# Substitutions in a minibinder against a GIY-YIG domain-containing protein

An arginine stands just beyond a short lysine-glycine-alanine loop in the target, a GIY-YIG domain-containing protein from the Terrabacteria group, on a surface rich in basic residues and tyrosines. A 77-residue minibinder faces this site with three strands, a helix and a loop. Every complex described here is a model, and every binding outcome is a prediction drawn from those models.

Target sequence: MNTVLHYVYIVRCVDDTLYTGYATDVARRVATHNAGKGARYTRARLPVELLASWEFATKNEALRIEYALKRWSRRQKLLLIETPTLITLLTAPQANEVE

Starting binder sequence: GIGFLDMEIKFTDSNGKDVLAYATIEFDKETNEVLNLDLETKDKESLSEVRIEAAKRLKKQGFDILAYFPDIIKLIQ

Modelled complex:
Amino acid sequence: MNTVLHYVYIVRCVDDTLYTGYATDVARRVATHNAGKGARYTRARLPVELLASWEFATKNEALRIEYALKRWSRRQKLLLIETPTLITLLTAPQANEVE
Amino acid sequence: GIGFLDMEIKFTDSNGKDVLAYATIEFDKETNEVLNLDLETKDKESLSEVRIEAAKRLKKQGFDILAYFPDIIKLIQ
Repeated sequence: MNTVLHYVYIVRCVDDTLYTGYATDVARRVATHNAGKGARYTRARLPVELLASWEFATKNEALRIEYALKRWSRRQKLLLIETPTLITLLTAPQANEVE
Repeated sequence: GIGFLDMEIKFTDSNGKDVLAYATIEFDKETNEVLNLDLETKDKESLSEVRIEAAKRLKKQGFDILAYFPDIIKLIQ
């Protein structure tokens, strides 16, 4: 059985803004960004630097997390980078609790 | 080889809101399999509908999207 791992990652752009993406090979994806073949956002803000990544067993979970993080503010993303276990707020049932 | 495609996505969402998004696609030129996808929009709450629109348009252009979009392939069949 082949085990393919899925990652959500955050890069820092040259203007100190953050970009969130998905990849199965984060290092290769960052190189693709820096070659100018990535997202329109990052192409305008090269070079990019990897700040953090998170590993998931399924693509669907990784994509769900990526979409959630794209809606997070810069401050929230920086907190997550400093405390990576905060990712569980998005993967655990209590992360969906309504006040 | 590896191909790259930029796609501008304009549509009216289910709430009547006009959405502008961009997709950047990395694909295998020999198989047309989508290898990576970046979606961008200023309207972050529309990302789910943008993803569906991107998948529909890529499928119409002949790309193999099954592996990349397994959860929404049923929605666009």

Each round makes substitutions in the baseline, the best binder so far, and is judged against it.

## Round 1: Y22R/N36P

Y22R/N36P greatly reduces predicted binding, and the variant cannot be placed reliably. In the baseline, binder Y22 rests against target R40, while binder N36 touches target R29 and hydrogen-bonds to the backbone of the target's own Y22. Arginine may be repelled by R40, and proline may distort its strand. The starting design remains the baseline.

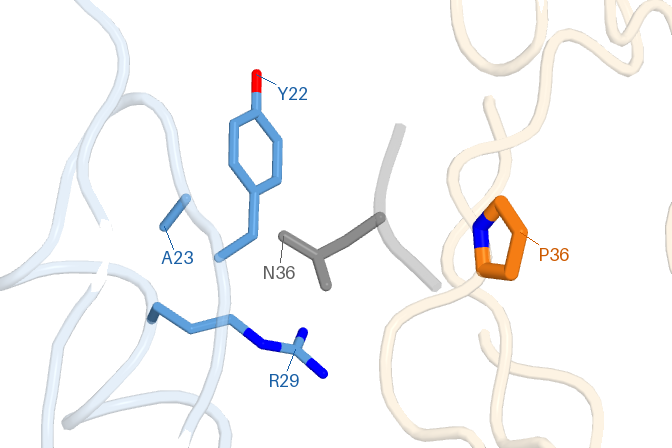
N36P, overlaid on the earlier pose, near target Y22, A23 and R29, with the old side chain gray, the new one orange and target residues blue. Throughout, dashed lines are the polar contacts of just the one model drawn; the text follows the consensus of the predictions, so the two can differ.

## Round 2: K44L/E45D/I65V

With K44L/E45D/I65V, predicted binding is improved. In the binder's helix, K44 hydrogen-bonds to the backbone of target K70, whereas L44 lies against target R71. D45 adds a salt bridge to R71 that E45 lacks, and loop position 65 makes no lasting contact either way. Trading a positive charge for a hydrophobic contact and an ion pair plausibly suits this basic patch. All three substitutions enter the baseline.

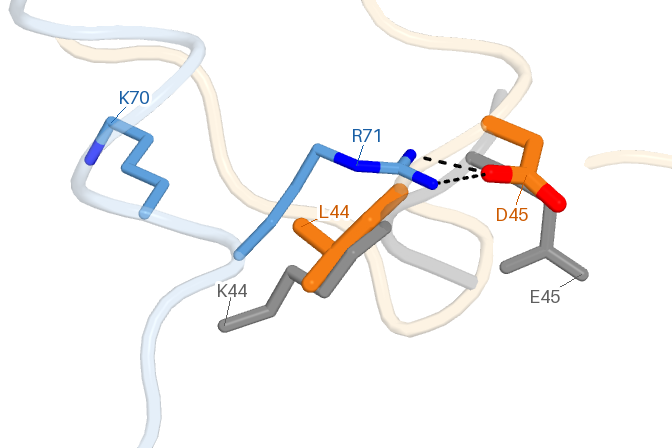
K44L and E45D beside target K70 and R71.

## Round 3: P70S/L75E

P70S/L75E improves predicted binding, and both substitutions are kept. Neither loop position holds a contact with the target, before or after. Elsewhere, binder L44 gains a backbone hydrogen bond to target R71, and binder R51 approaches the like-charged target K59. Any benefit appears indirect.

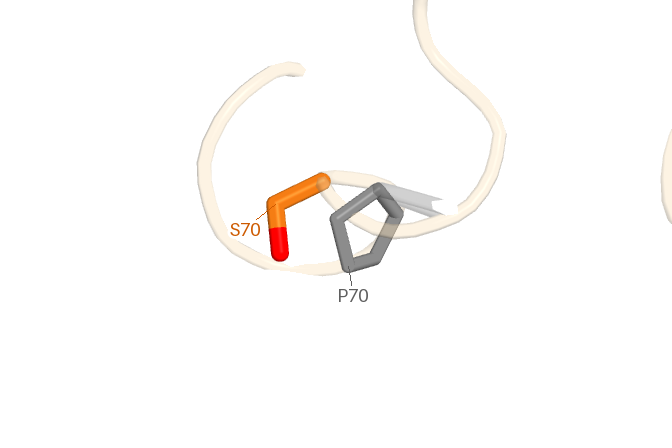
P70S, with no target residue close enough to draw.

## Round 4: Y22H/L39N

Predicted binding is reduced by Y22H/L39N, so the baseline stands. Binder H22 keeps the contact with target R40 and even adds a hydrogen bond, while position 39 only grazes target Y67 and K70 in either form. The contacts do not explain the loss, although asparagine is generally less suited to a strand than leucine.

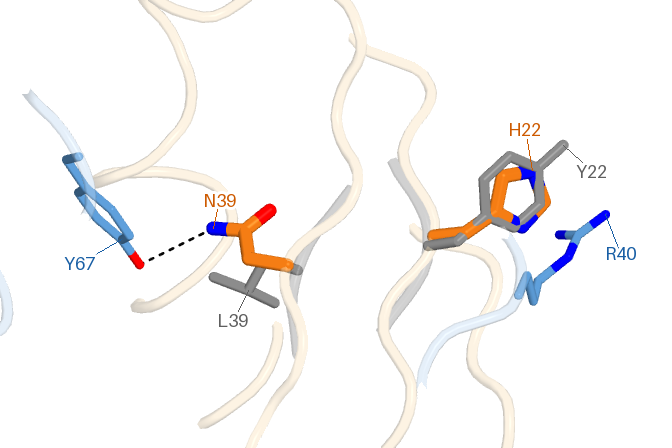
Y22H and L39N with target R40 and Y67.

## Round 5: D38F/L39Q/Y68W

D38F/L39Q/Y68W sharply reduces predicted binding and is discarded. Binder D38, in the third strand, hydrogen-bonds to target Y19 and forms a salt bridge with R29. Phenylalanine gives up both for packing against target R29, T32, H33, G38 and A39, probably a poor exchange. Binder Q39 stays peripheral, and W68 loses its packing against target K59 but keeps the backbone hydrogen bond.

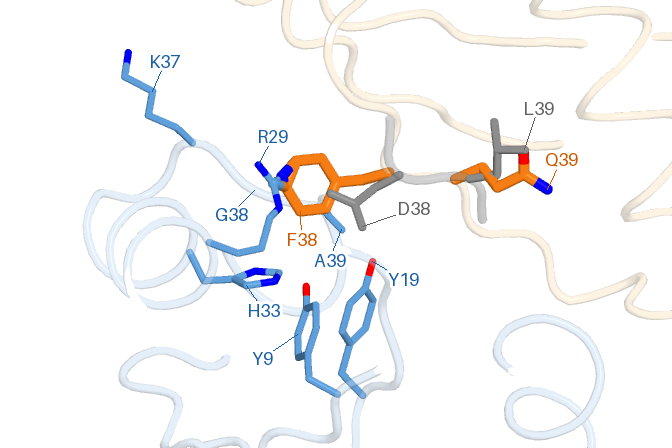
D38F and L39Q with target residues including Y19, R29, H33 and A39.

## Round 6: I2Q/F4Y/T24W

For I2Q/F4Y/T24W, predicted binding is greatly reduced. Binder Q2 brushes target R28, and Y4 touches T32 as well as K37. W24 spreads across the target's K37–A39 loop, bonding to its backbone, but forfeits the threonine's hydrogen bond to target R43. Binder E40 gains a salt bridge to target R40 while losing its bond to that residue's backbone and its contact with A39. The bulky ring may displace the strands, and the variant is dropped.

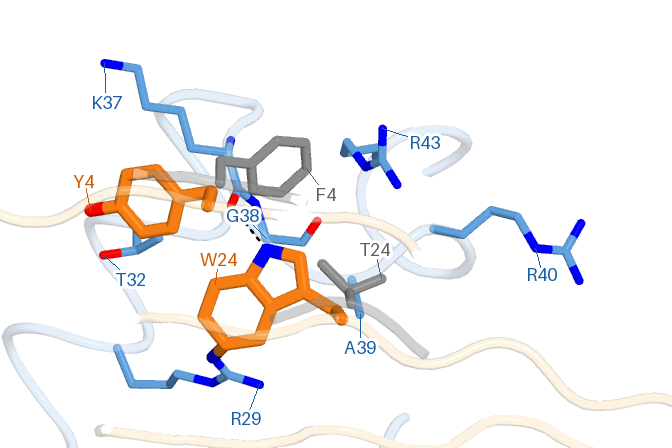
T24W and F4Y near target T32, K37, G38, A39 and R43.

## Round 7: R51V/D71F

R51V/D71F causes a large reduction in predicted binding. Valine removes a positive charge near target K59 and contacts Y67, and binder F71 settles against target N60, L63 and Y67. Both look favorable, but binder Y68 loses its backbone hydrogen bond to K59, suggesting that the loop shifts. Neither substitution is kept.

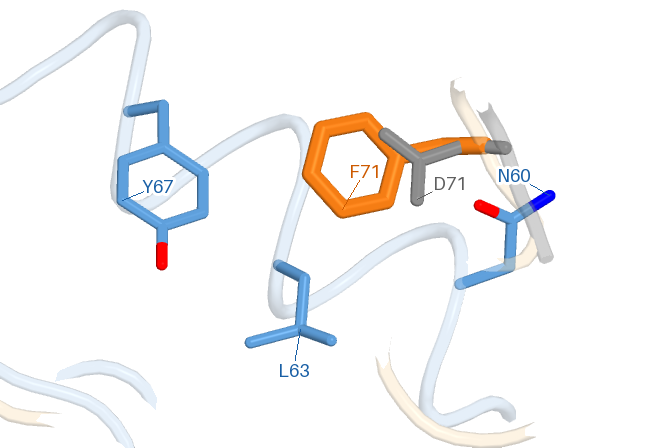
D71F with target N60, L63 and Y67, the old binder overlaid on the new pose.

## Round 8: E26D/Y68F

Predicted binding is reduced with E26D/Y68F, and the baseline is retained. Binder D26 preserves the salt bridges to target R28 and R29, but binder T24 loses its hydrogen bond to target R43. F68 still touches target Y22 yet no longer packs against K59. The shorter acid may pull its strand out of position, or the missing hydroxyl may matter.

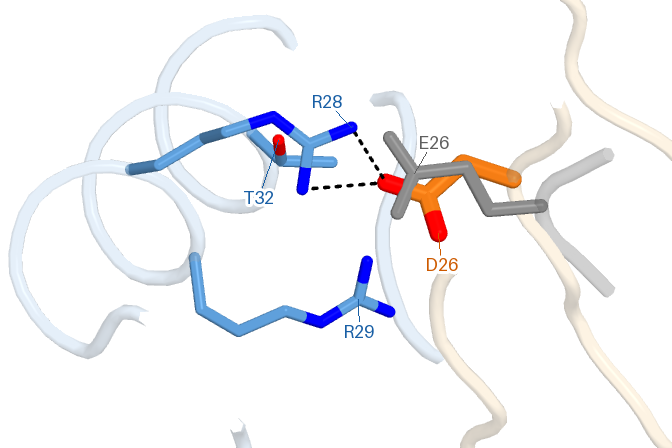
E26D with target R28, R29 and T32.

## Round 9: E40K/D45L/L47F

E40K/D45L/L47F greatly reduces predicted binding and is rejected. No dependable complex emerges, so only the baseline offers clues. There, binder E40 accepts hydrogen bonds from the backbone of target R40 and Y41, which a lysine side chain cannot do. D45L removes the acid paired with target R71, and L47F enlarges the side chain against target Y67.

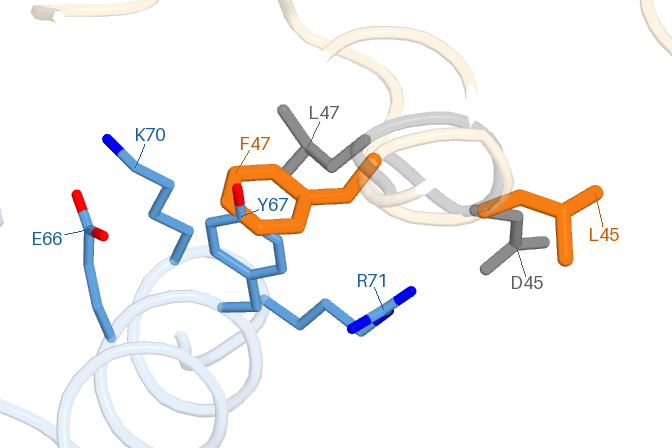
L47F and D45L, overlaid on the earlier pose, near target Y67, K70 and R71.

## Round 10: D38L/L47E/R51S

With D38L/L47E/R51S, predicted binding is strongly reduced, and the binder's placement is uncertain. Like phenylalanine, leucine at position 38 cannot reproduce the polar bonds to target Y19 and R29. A charge also replaces the leucine against target Y67, and position 51 loses its long side chain. Any of these could contribute, and none is adopted.

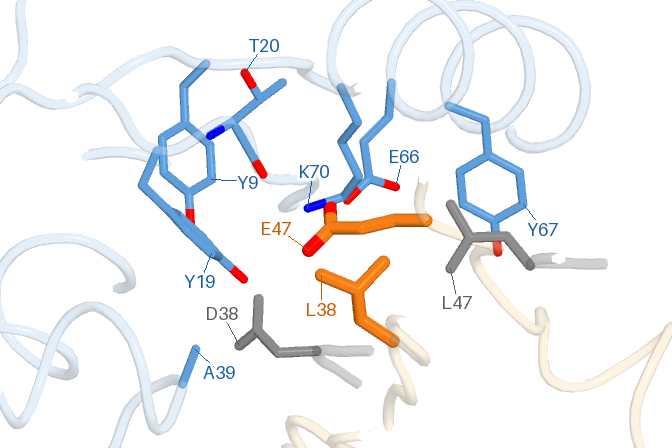
D38L and L47E, overlaid on the earlier pose, near target Y19, A39, Y67 and K70.

## Round 11: D6G/E26D/E40Q

D6G/E26D/E40Q leaves predicted binding greatly reduced, with no trustworthy pose. Glycine removes the acid that pairs binder position 6 with target R43, and glutamine neutralizes the one facing the backbone of target R40 and Y41. With E26 also shortened, the sheet probably complements the basic surface less well. The baseline is unchanged.

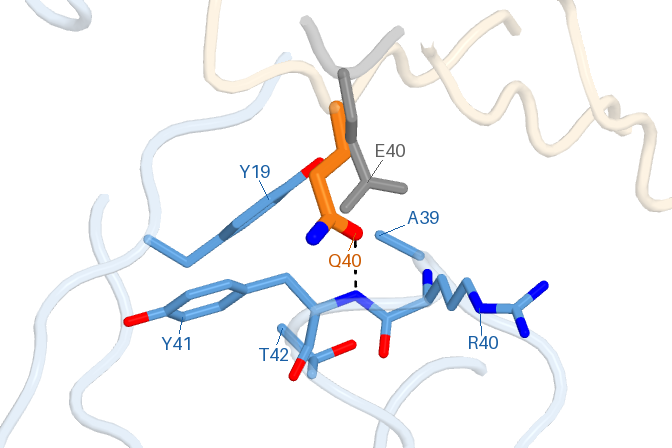
E40Q near target A39, R40, Y41 and T42.

## Round 12: L44D/R51N

A large reduction in predicted binding follows L44D/R51N, which is set aside. The model settles on no clear arrangement. Aspartate might seem a match for target K70 and R71, but it lacks the nonpolar surface that binder L44 lays against them. Removing binder R51 from beside target K59 evidently does not compensate.

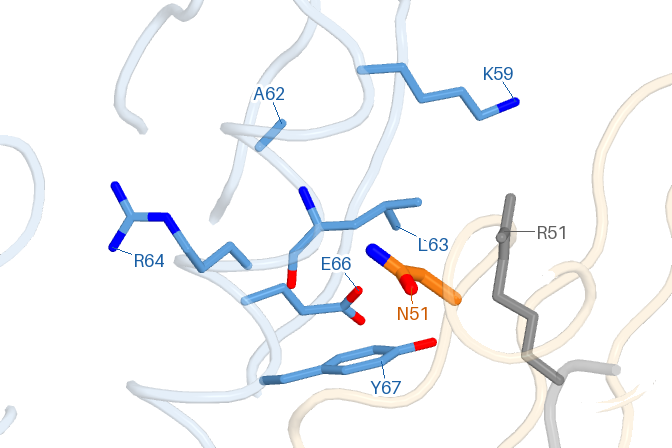
R51N, overlaid on the earlier pose, near target K59, L63 and Y67.

## Round 13: N36A/L39G/L44Q

N36A/L39G/L44Q also reduces predicted binding greatly, leaving the pose unresolved and the baseline in place. Alanine offers target R29 less surface than asparagine, glycine may loosen the third strand, and glutamine makes the contact with target K70 and R71 more polar. These possible costs cannot be separated.

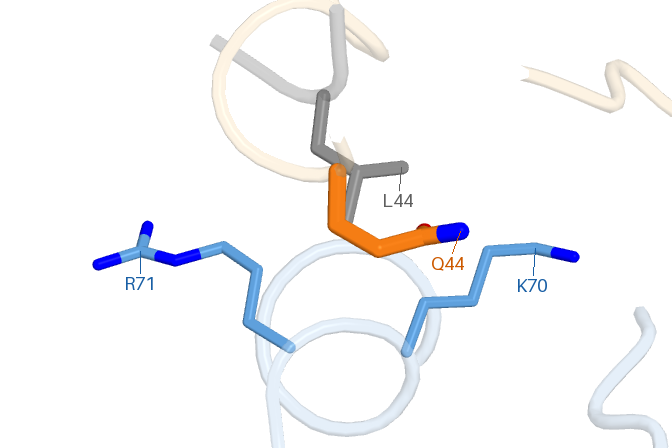
L44Q beside target K70 and R71.

## Round 14: Y22L/N36Q/S46A

Predicted binding is improved by Y22L/N36Q/S46A. Binder L22 maintains the contact with target R40. Q36 still touches target R29 and reaches the backbone of target Y22, restoring a hydrogen bond that N36 makes in the starting design but not in the baseline. A46 stays off the interface and may stabilize the helix. Although binder T24 loses its contacts with target G38 and R43, the set becomes the new baseline.

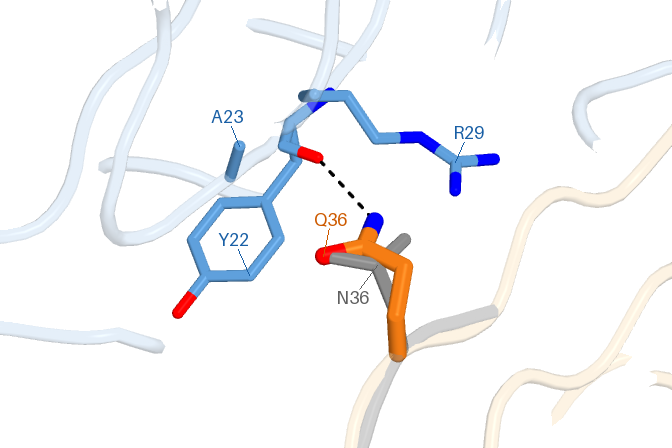
N36Q with target Y22, A23 and R29.

## Round 15: L22W/T24Y/E26N

L22W/T24Y/E26N reduces predicted binding and is not carried forward. Both new rings contact target R40, and binder F4 trades target T32 for R43. Binder N26 makes a hydrogen bond to target R29 in place of the salt bridges to R28 and R29. The lost charge is a plausible cause, as is crowding by the rings.

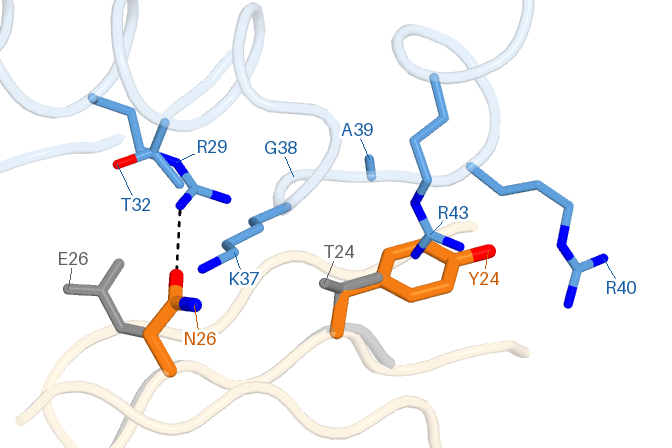
T24Y and E26N near target R29, A39, R40 and R43.

## Round 16: L22M/R51K

Under L22M/R51K, predicted binding is greatly reduced. Binder M22 still meets target R40, but K51 only skims target L63 and Y67, whereas the arginine lies against L63. Binder T24 regains its bond to target R43, and F4 loses T32. These modest changes do not account for so large a loss. The baseline holds.

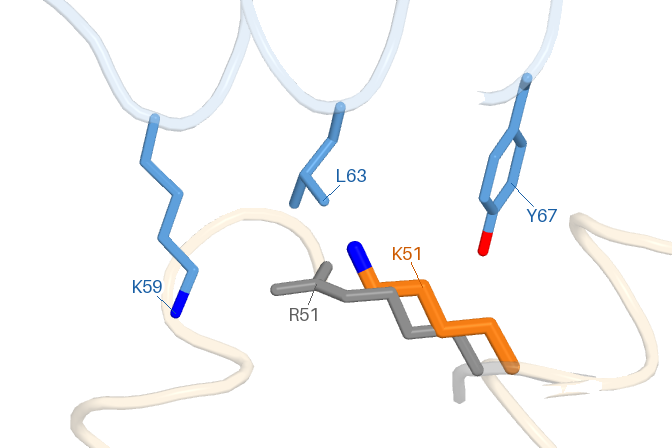
R51K with target K59, L63 and Y67.

## Round 17: T24D/E40T/L47E

T24D/E40T/L47E brings a steep reduction in predicted binding and is discarded. Binder D24 forms a salt bridge with target R43, and E47 forms one with K70. However, T40 loses the hydrogen bonds to the backbone of target R40 and Y41, and binder R51 leaves target L63. New ion pairs apparently cannot replace these contacts.

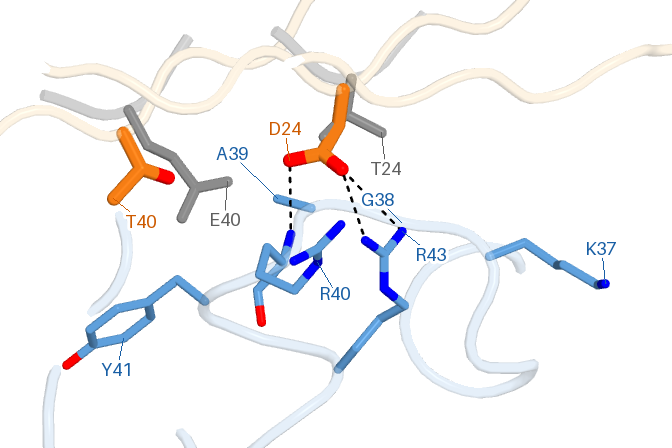
T24D and E40T near target A39, R40, Y41 and R43.

## Round 18: T24D/Q36R/L44E

Predicted binding is greatly reduced by T24D/Q36R/L44E, and no reliable pose is found. Binder R36 would put a positive charge beside target R29, while E44 replaces the leucine against target K70 and R71. D24 adds charge where threonine touches target A39. Each is a possible cause, and none is kept.

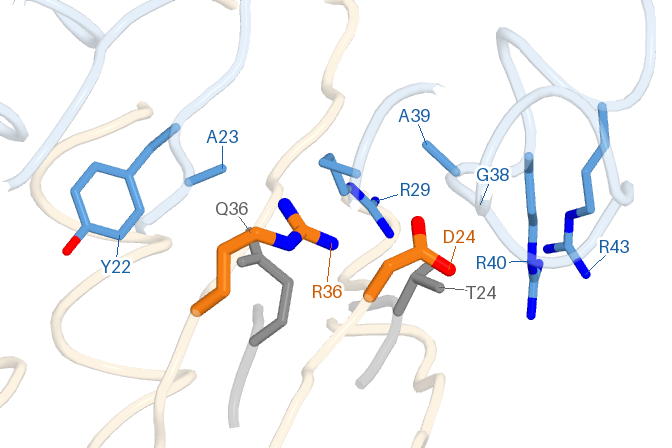
Q36R and T24D near target Y22, R29, A39 and R43.

## The resulting design

The best design is the baseline from round 14, carrying Y22L/N36Q/K44L/E45D/S46A/I65V/P70S/L75E. Its predicted binding is greatly improved over the start, and its interface is modelled with confidence.

Final binder sequence: GIGFLDMEIKFTDSNGKDVLALATIEFDKETNEVLQLDLETKDLDALSEVRIEAAKRLKKQGFDVLAYFSDIIKEIQ

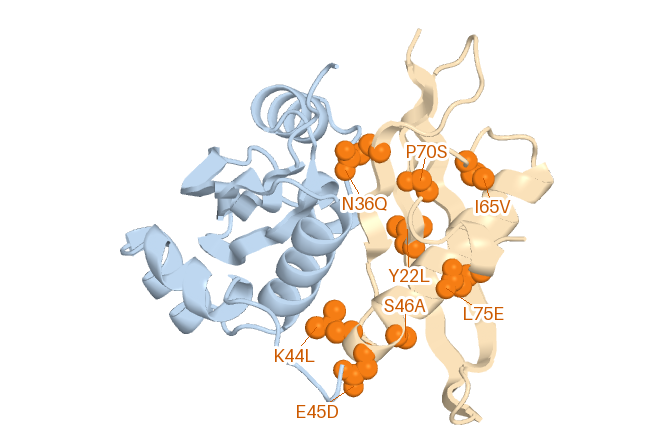
The whole final complex, with the target pale blue, the binder pale orange and the side chains that differ from the start as orange spheres.

## What the target wants from a binder

Because substitutions always come in groups, preferences at single positions are inferences. The predictions favor an acidic sheet: binder D6 for target R43, E26 for R28 and R29, D38 for Y19 and R29, and E40 for the backbone of R40 and Y41. Every variant that alters one of these acids fares worse.

Around them, the predictions favor moderately sized side chains. Binder L22 meets target R40, T24 meets A39, and Q36 reaches the backbone of target Y22, with F4 covering target T32 and K37. In the binder's helix, L44 and L47 supply nonpolar surface to target K70, R71 and Y67, and D45 pairs with R71. Binder Y68 holds target K59 through a backbone hydrogen bond. Binder R51, against target L63, appears worth keeping despite the nearby like charge, since all four replacements occur in much poorer variants.

The predictions disfavor hydrophobic residues at binder position 38, large rings or aspartate at 24, arginine at 22 or 36, and polar replacements for the leucines at 39, 44 and 47. Extra contacts or salt bridges do not appear to repay the loss of the established ones.